# A nanobody against a bacterial DUF3303 protein

The starting design is a nanobody (VHH) that lies across a helix and a neighbouring strand of its target, a bacterial DUF3303 domain-containing protein. Every structure and outcome here is computed by structure prediction, and no binding has been measured.

Target sequence: MKHMIEWAFSSDTYERGMKQFLETGGPDPEGVKTIGRWHAPGSKYGFHLVEADPVDVTKLTAQWASLVDVTITPVIDDEEAKKGLSATF

Starting design: QVQLQESGGGLVQPGGSLRLSCAASGRTEGIVTDSWFRQAPGKEREFVAVADWKSDKIFYADSVQGRFTVSRDDAKNTVYLQMNSLKPEDTAVYYCAILYRNSDGTERFYWGQGTQVTVSS

Numbering is sequential along each chain, not by an antibody scheme. The binder's Val32 and Thr33 (CDR1) and Val50, Lys57 and Phe59 (CDR2) gather around target Asp53 to Thr58, where the helix begins. Framework residues Phe37, Phe47 and Trp111 cover its later turns, while binder Glu44 forms a salt bridge with target Arg16. CDR3 positions 106 to 109 follow the target strand between Asp69 and Ile72.

All substitutions are in the binder. Each variant is made from and compared with the reference, the best design so far.

## Variant 1

What do Arg108Ile and Phe109Arg do in CDR3?

Result: The variant comes out far behind in the prediction, with no reliable placement on the target. In the reference, Arg108 forms a salt bridge with target Asp69, and Phe109 rests against target Thr58, Thr61 and Val70. Removing a charge pair and putting a charge where a ring packs could each be costly.

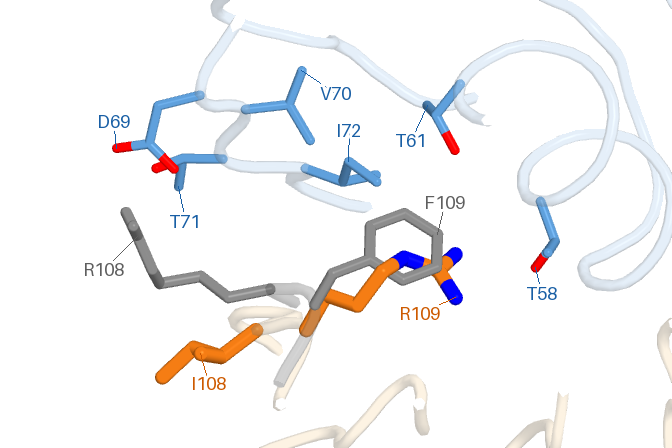
Phe109Arg and Arg108Ile are overlaid on the reference pose, with old side chains gray, new ones orange, and target residues including Thr58, Thr61 and Asp69 blue. Here and below, any dashes link polar atoms that lie close in one sampled model; the text follows the consensus of the predictions, so the two can differ.

## Variant 2

How does the design respond to Leu99Lys and Gly105Glu?

Result: The predicted effect is strongly negative, and no dependable complex emerges. Both CDR3 positions only graze the target in the reference, Leu99 near target Pro54, Thr58 and Ile72, and Gly105 near target Ile72 and Pro74. These largely nonpolar surroundings may accommodate charges poorly.

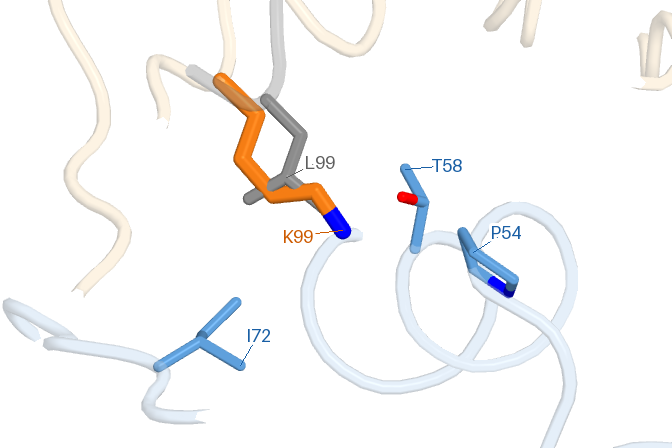
Leu99Lys is shown beside target Pro54, Thr58 and Ile72.

## Variant 3

What follows from Ala51Leu in CDR2 with Arg108Lys?

Result: The modelled interface deteriorates. Lysine keeps arginine's salt bridge to target Asp69 and hydrogen bond to target Thr71, while position 51 loses only a marginal contact with target Val55. The contacts do not explain the decline.

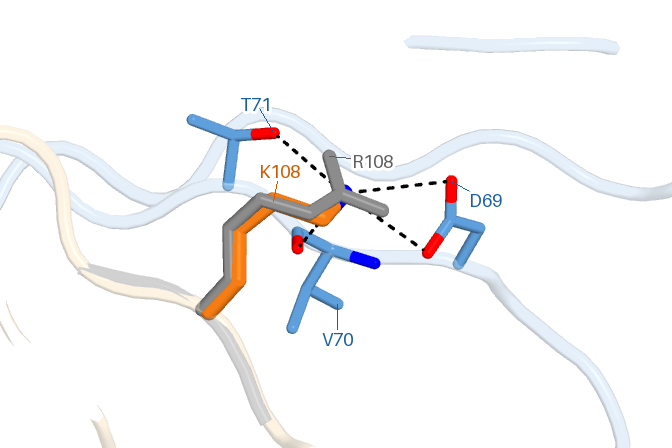
Arg108Lys is shown with target Asp69, Val70 and Thr71.

## Variant 4

How do Thr33Asp and Phe109Asn fare together?

Result: They come out far behind in the prediction, leaving the binder's position uncertain. Thr33 normally sits against target Pro54 and Val55 and hydrogen-bonds to target Thr58, which Phe109 also touches. A carboxylate and a small amide probably cover this surface poorly, though their effects cannot be separated.

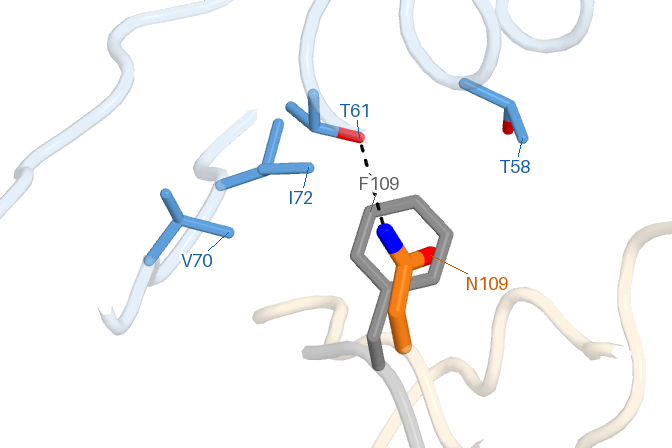
Phe109Asn appears with target Thr58, Thr61, Val70 and Ile72.

## Variant 5

What is the effect of Val32Ala, Thr33Ser and Phe59Asn?

Result: The predicted effect is negative and large, with no trustworthy binding arrangement. The original side chains together cover target Pro54 and Val55. Each replacement has less nonpolar surface, which suggests that the start of the helix needs hydrophobic cover.

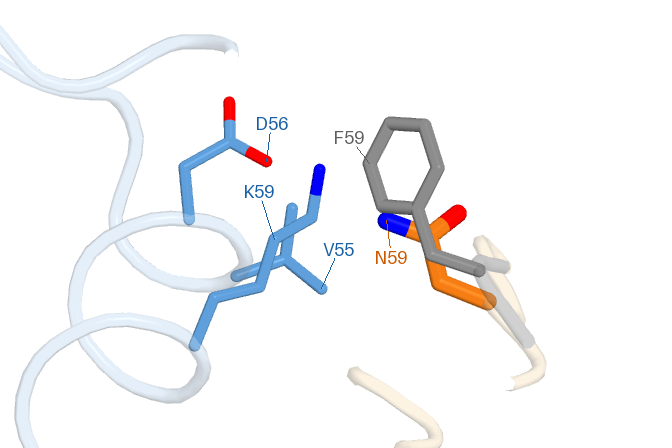
Phe59Asn appears with target Val55, Asp56 and Lys59.

## Variant 6

What happens with Asn102Arg and Glu107Leu in CDR3?

Result: The modelled interface improves, and this variant becomes the reference. Arg102 brushes target Thr71, whereas asparagine has no lasting contact. Leu107 retains glutamate's packing and backbone hydrogen bond with target Ile72. Leucine may suit that nonpolar neighbour, or a more positive loop may suit the strand bearing target Asp69, but neither substitution is tested alone.

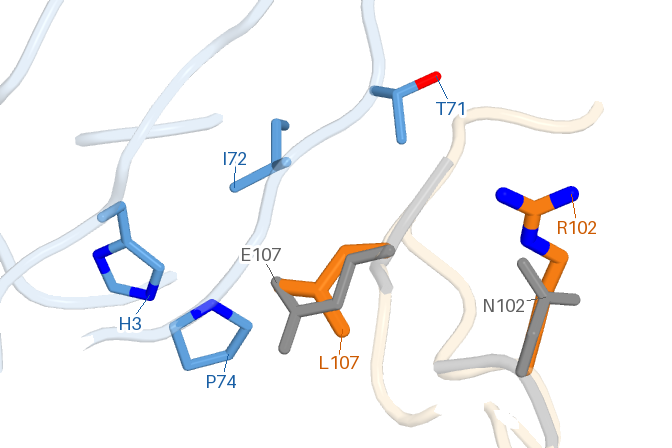
Glu107Leu and Asn102Arg are shown with target His3, Thr71, Ile72 and Pro74.

## Variant 7

Where do Val32Met, Thr33Glu and Phe59Ile leave the design?

Result: It comes out far behind in the prediction. Met32 loses valine's contact with target Pro54. Glu33 keeps threonine's contacts and adds a hydrogen bond to the backbone of target Val55, while Ile59 still meets target Val55 and Lys59. The lost packing, or the cost of partly burying a carboxylate, may outweigh the added bond.

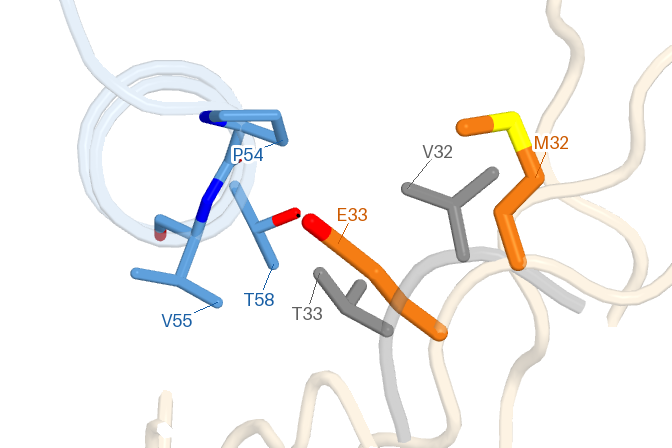
Thr33Glu and Val32Met are drawn with target Pro54, Val55 and Thr58.

## Variant 8

What does pairing Glu29Ser in CDR1 with Phe109Tyr do?

Result: The predicted effect is negative. Position 29 has no steady partner in either form. Tyr109 preserves the ring's packing and adds hydrogen bonds to target Thr58 and Thr61. However, binder Thr33 loses contact with target Val55, and binder Phe47 with target Lys59, which may offset those bonds.

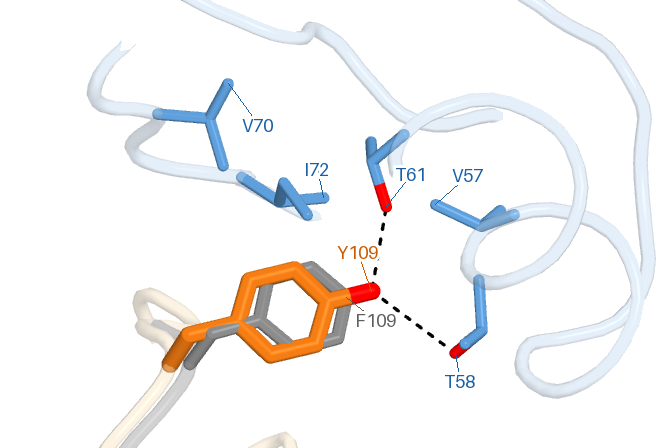
Phe109Tyr is drawn with target Thr58, Thr61, Val70 and Ile72.

## Variant 9

How do Gly105Ala and Leu107Phe compare with the reference?

Result: They come out behind in the prediction. Ala105, like glycine, only skims target Pro74. Phe107 keeps leucine's interactions with target Ile72 and also reaches target His3 and Pro74. The wider contact brings no overall benefit, and the cause of the decline is unclear.

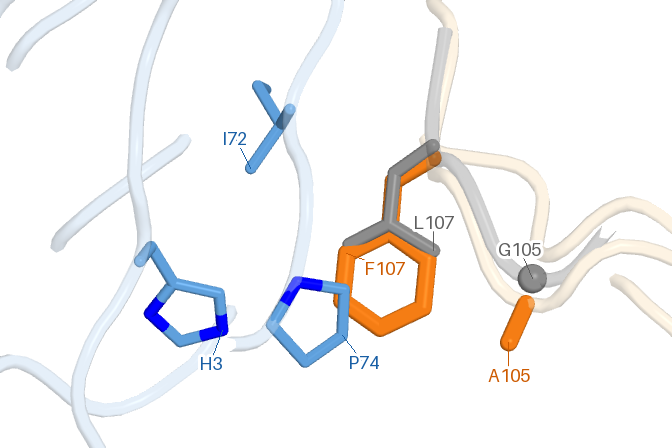
Leu107Phe and Gly105Ala appear beside target His3, Ile72 and Pro74.

## Variant 10

What comes of combining Gly30Ser, Thr33Val and Phe109Tyr?

Result: The variant comes out ahead in the prediction, and all three substitutions carry forward. Val33 gives up the hydrogen bond to target Thr58 but stays against target Pro54 and Val55. Tyr109 hydrogen-bonds to target Thr58 and Thr61 and extends its packing to target Ile72. Ser30 makes no lasting contact. Elsewhere, binder Arg45 gains a backbone hydrogen bond to target Ser66, and binder Phe47 leaves target Lys59.

The same tyrosine appears in variant 8, so context matters. Perhaps a nonpolar position 33 fits better once tyrosine supplies a polar partner for target Thr58.

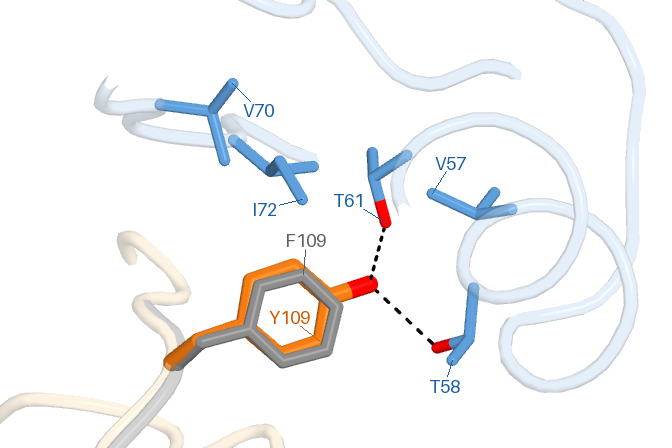
Phe109Tyr is shown among target Thr58, Thr61, Val70 and Ile72.

## Variant 11

What happens when Arg108Lys accompanies Tyr109Phe?

Result: The modelled interface deteriorates. Lys108 reproduces arginine's contacts with target Asp69, Val70 and Thr71. Phe109 loses the hydrogen bonds to target Thr58 and Thr61 and the packing against target Ile72. The missing hydroxyl is a plausible cause, but lysine, also present in variant 3, may contribute.

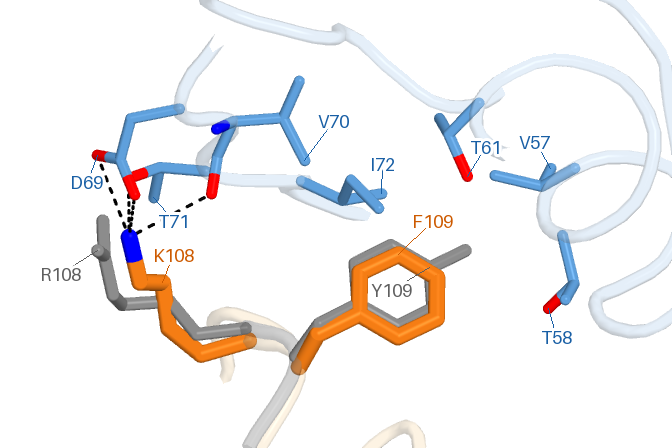
Tyr109Phe and Arg108Lys are drawn with target Thr58, Thr61, Asp69 and Thr71.

## Variant 12

What do Trp53Phe and Phe59Val do in CDR2?

Result: The predicted effect is positive, making this the new reference. Binder position 53 has no steady target contact either way, and Val59 meets target Val55 and Lys59 as phenylalanine does. Nearby, binder Lys57 gains packing against target Asp53 and a salt bridge with target Asp56. The smaller side chains may let the loop settle against this acidic patch.

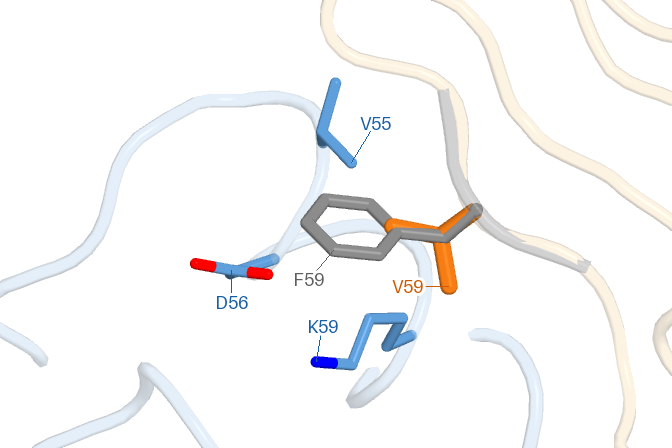
Phe59Val is shown beside target Val55, Asp56 and Lys59.

## Variant 13

How does the design respond to Val50Ile, Gly105Ala and Tyr109Asp?

Result: The modelled interface deteriorates sharply. Asp109 merely grazes target Val70, giving up tyrosine's packing and hydrogen bonds. Ile50 adds contact with target Lys59, and Ala105 changes little. Among other shifts, binder Glu44 loses its salt bridge to target Arg16. Exchanging the ring between helix and strand for a short, charged group seems the likeliest cause.

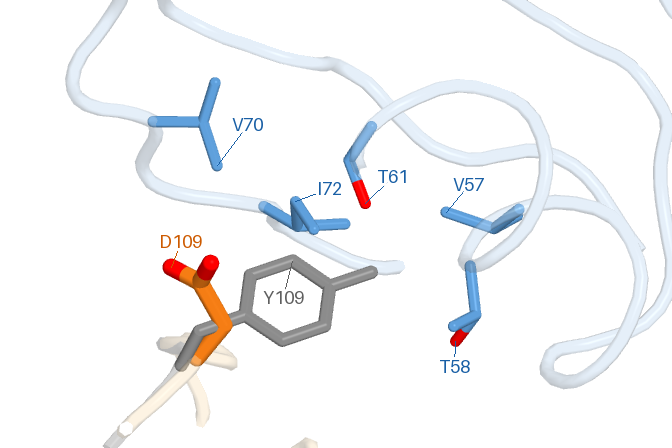
Tyr109Asp appears with target Thr58, Thr61, Val70 and Ile72.

## Variant 14

What is the effect of Lys57Leu, Val59His and Tyr109Trp?

Result: This combination comes out far behind in the prediction. Leu57 cannot form lysine's salt bridges with target Asp53 and Asp56, and binder His59 and Val50 lose touch with target Val55. Trp109 still contacts target Thr58 and Thr61 but no longer the strand. Lost charge pairing and an ill-fitting larger ring may both contribute.

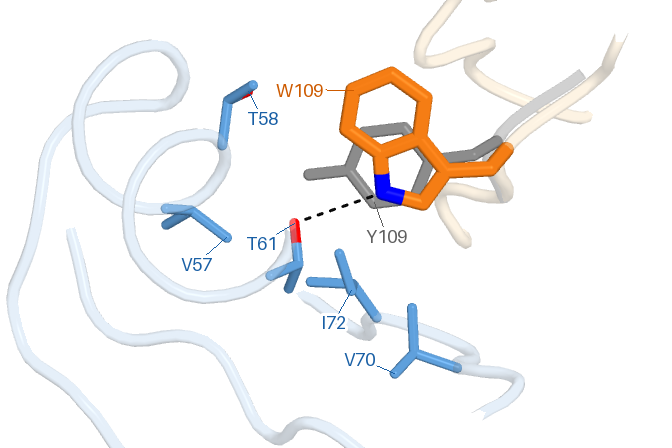
Tyr109Trp is drawn with target Thr58, Thr61, Val70 and Ile72.

## Variant 15

How does Lys57Leu fare alongside Leu107Tyr?

Result: The predicted effect is negative. Leu57 stays against target Val55 but again forfeits the salt bridges. Tyr107 keeps leucine's contacts and adds target His3. The lost charge is a reasonable explanation, although variant 9 also falls behind with an aromatic ring at 107.

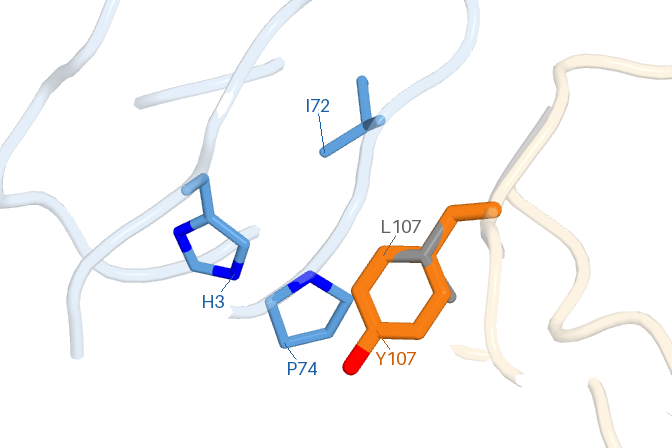
Leu107Tyr is shown with target His3, Ile72 and Pro74.

## Variant 16

What follows from Leu99Ile and Leu107Ile?

Result: The pair comes out far behind in the prediction, and the binder cannot be placed reliably. In the reference, Leu99 lightly touches the target, while Leu107 pairs its backbone with target Ile72. Isoleucine branches closer to the backbone than leucine, so either substitution might disturb the shape of CDR3.

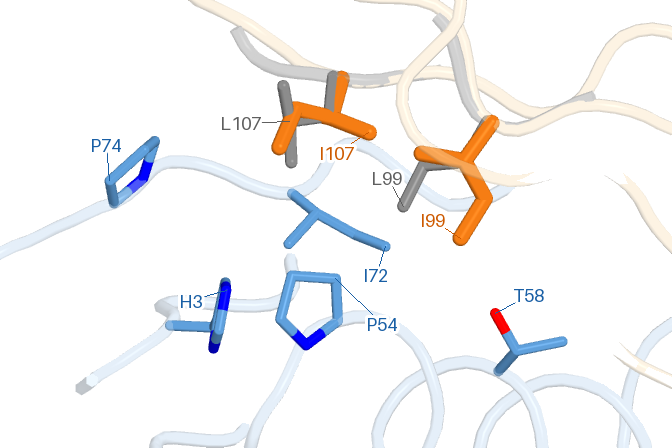
Leu107Ile and Leu99Ile appear with target Pro54, Thr58, Ile72 and Pro74.

## Variant 17

Where do Ala51Val and Lys57Trp leave the design?

Result: The predicted effect is strongly negative, with no convincing complex. Ala51 has only a glancing contact with target Val55 in the reference, whereas Lys57 pairs with target Asp53 and Asp56. Tryptophan removes that charge, and both substitutions add bulk that may crowd CDR2.

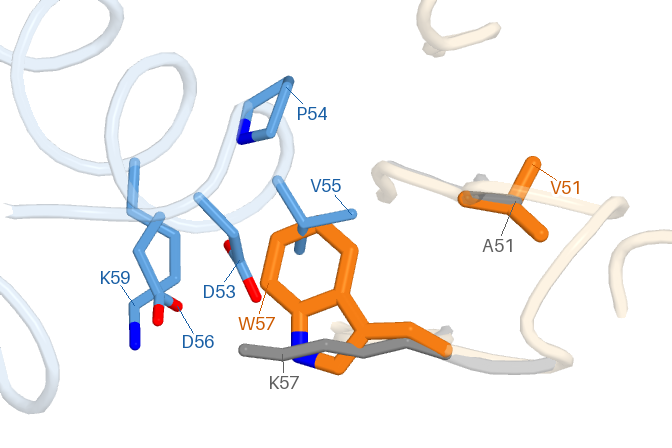
Lys57Trp and Ala51Val are overlaid on the reference pose near target Asp53, Val55 and Asp56.

## Variant 18

What comes of Val33Thr with Arg108Trp?

Result: The modelled interface deteriorates greatly. Thr33 regains its hydrogen bond to target Thr58. Trp108 still lies against target Thr71 but loses the salt bridge to target Asp69 and the hydrogen bonds to target Val70 and Thr71. Binder Tyr109 also slips from target Ile72. Losing arginine's polar links to the strand is probably the larger cost.

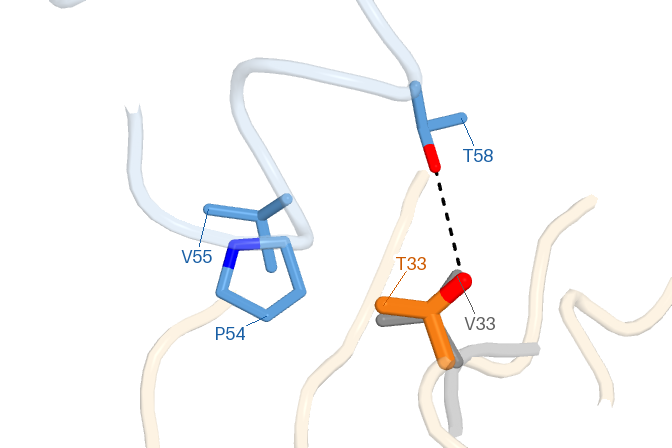
Val33Thr is drawn beside target Pro54, Val55 and Thr58.

## Variant 19

How do Lys57Arg, Val59Phe and Leu107Glu compare with the reference?

Result: They come out about level in the prediction, so the reference stays. Arg57 preserves the salt bridges to target Asp53 and Asp56 but approaches the like charge of target Lys59. Phe59 loses valine's contact with target Val55. Glu107 keeps leucine's contacts, and binder Leu99 gains packing against target Ile72. The changes may be individually small or may cancel.

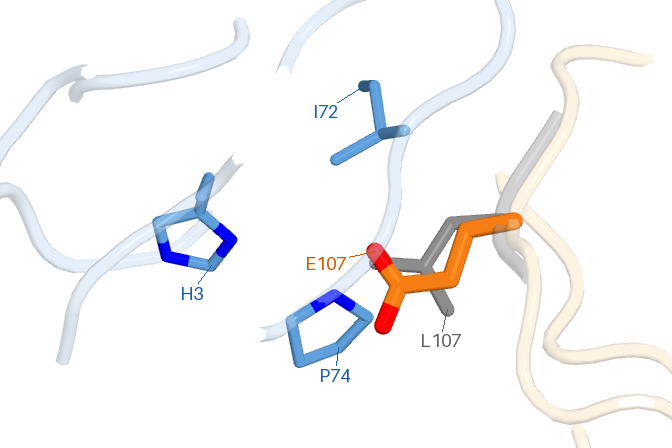
Leu107Glu appears beside target His3, Ile72 and Pro74.

## The final design

Variant 12 is the best overall, far ahead of the start in the prediction and with a confidently modelled interface. It carries Gly30Ser, Thr33Val, Trp53Phe, Phe59Val, Asn102Arg, Glu107Leu and Phe109Tyr.

Final sequence: QVQLQESGGGLVQPGGSLRLSCAASGRTESIVVDSWFRQAPGKEREFVAVADFKSDKIVYADSVQGRFTVSRDDAKNTVYLQMNSLKPEDTAVYYCAILYRRSDGTLRYYWGQGTQVTVSS

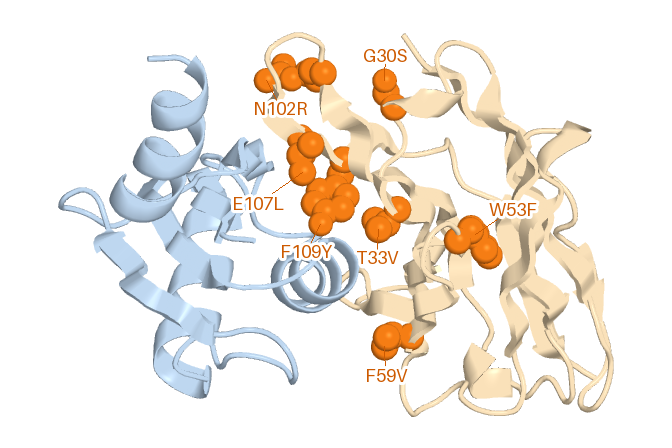
The whole final complex shows the target in pale blue and the binder in pale orange, with side chains that differ from the start as orange spheres.

## What this target wants from a binder

Because substitutions always come in groups, preferences at single positions are inferences. In CDR3, the predictions favor a ring at 109 that spans helix and strand, best seen as tyrosine bonding to target Thr58 and Thr61 in designs that also carry Ser30 and Val33. They favor arginine at 108, facing target Asp69, and backbone pairing between position 107 and target Ile72, which leucine and glutamate both support.

At the start of the helix, they favor compact nonpolar side chains, here valines at binder positions 32, 33, 50 and 59, around target Pro54 and Val55. Binder position 57 calls for lysine or arginine to meet target Asp53 and Asp56. The framework's Phe37, Glu44, Phe47 and Trp111 complete the modelled interface, although no variant tests them.

The predictions argue against a charged, small or oversized residue at 109, an acid at 33, and loss of the positive charge at 57 or 108. Designs that replace Leu99, enlarge Ala51 or Gly105, or put a ring at 107 are also disfavored, even when they add contacts.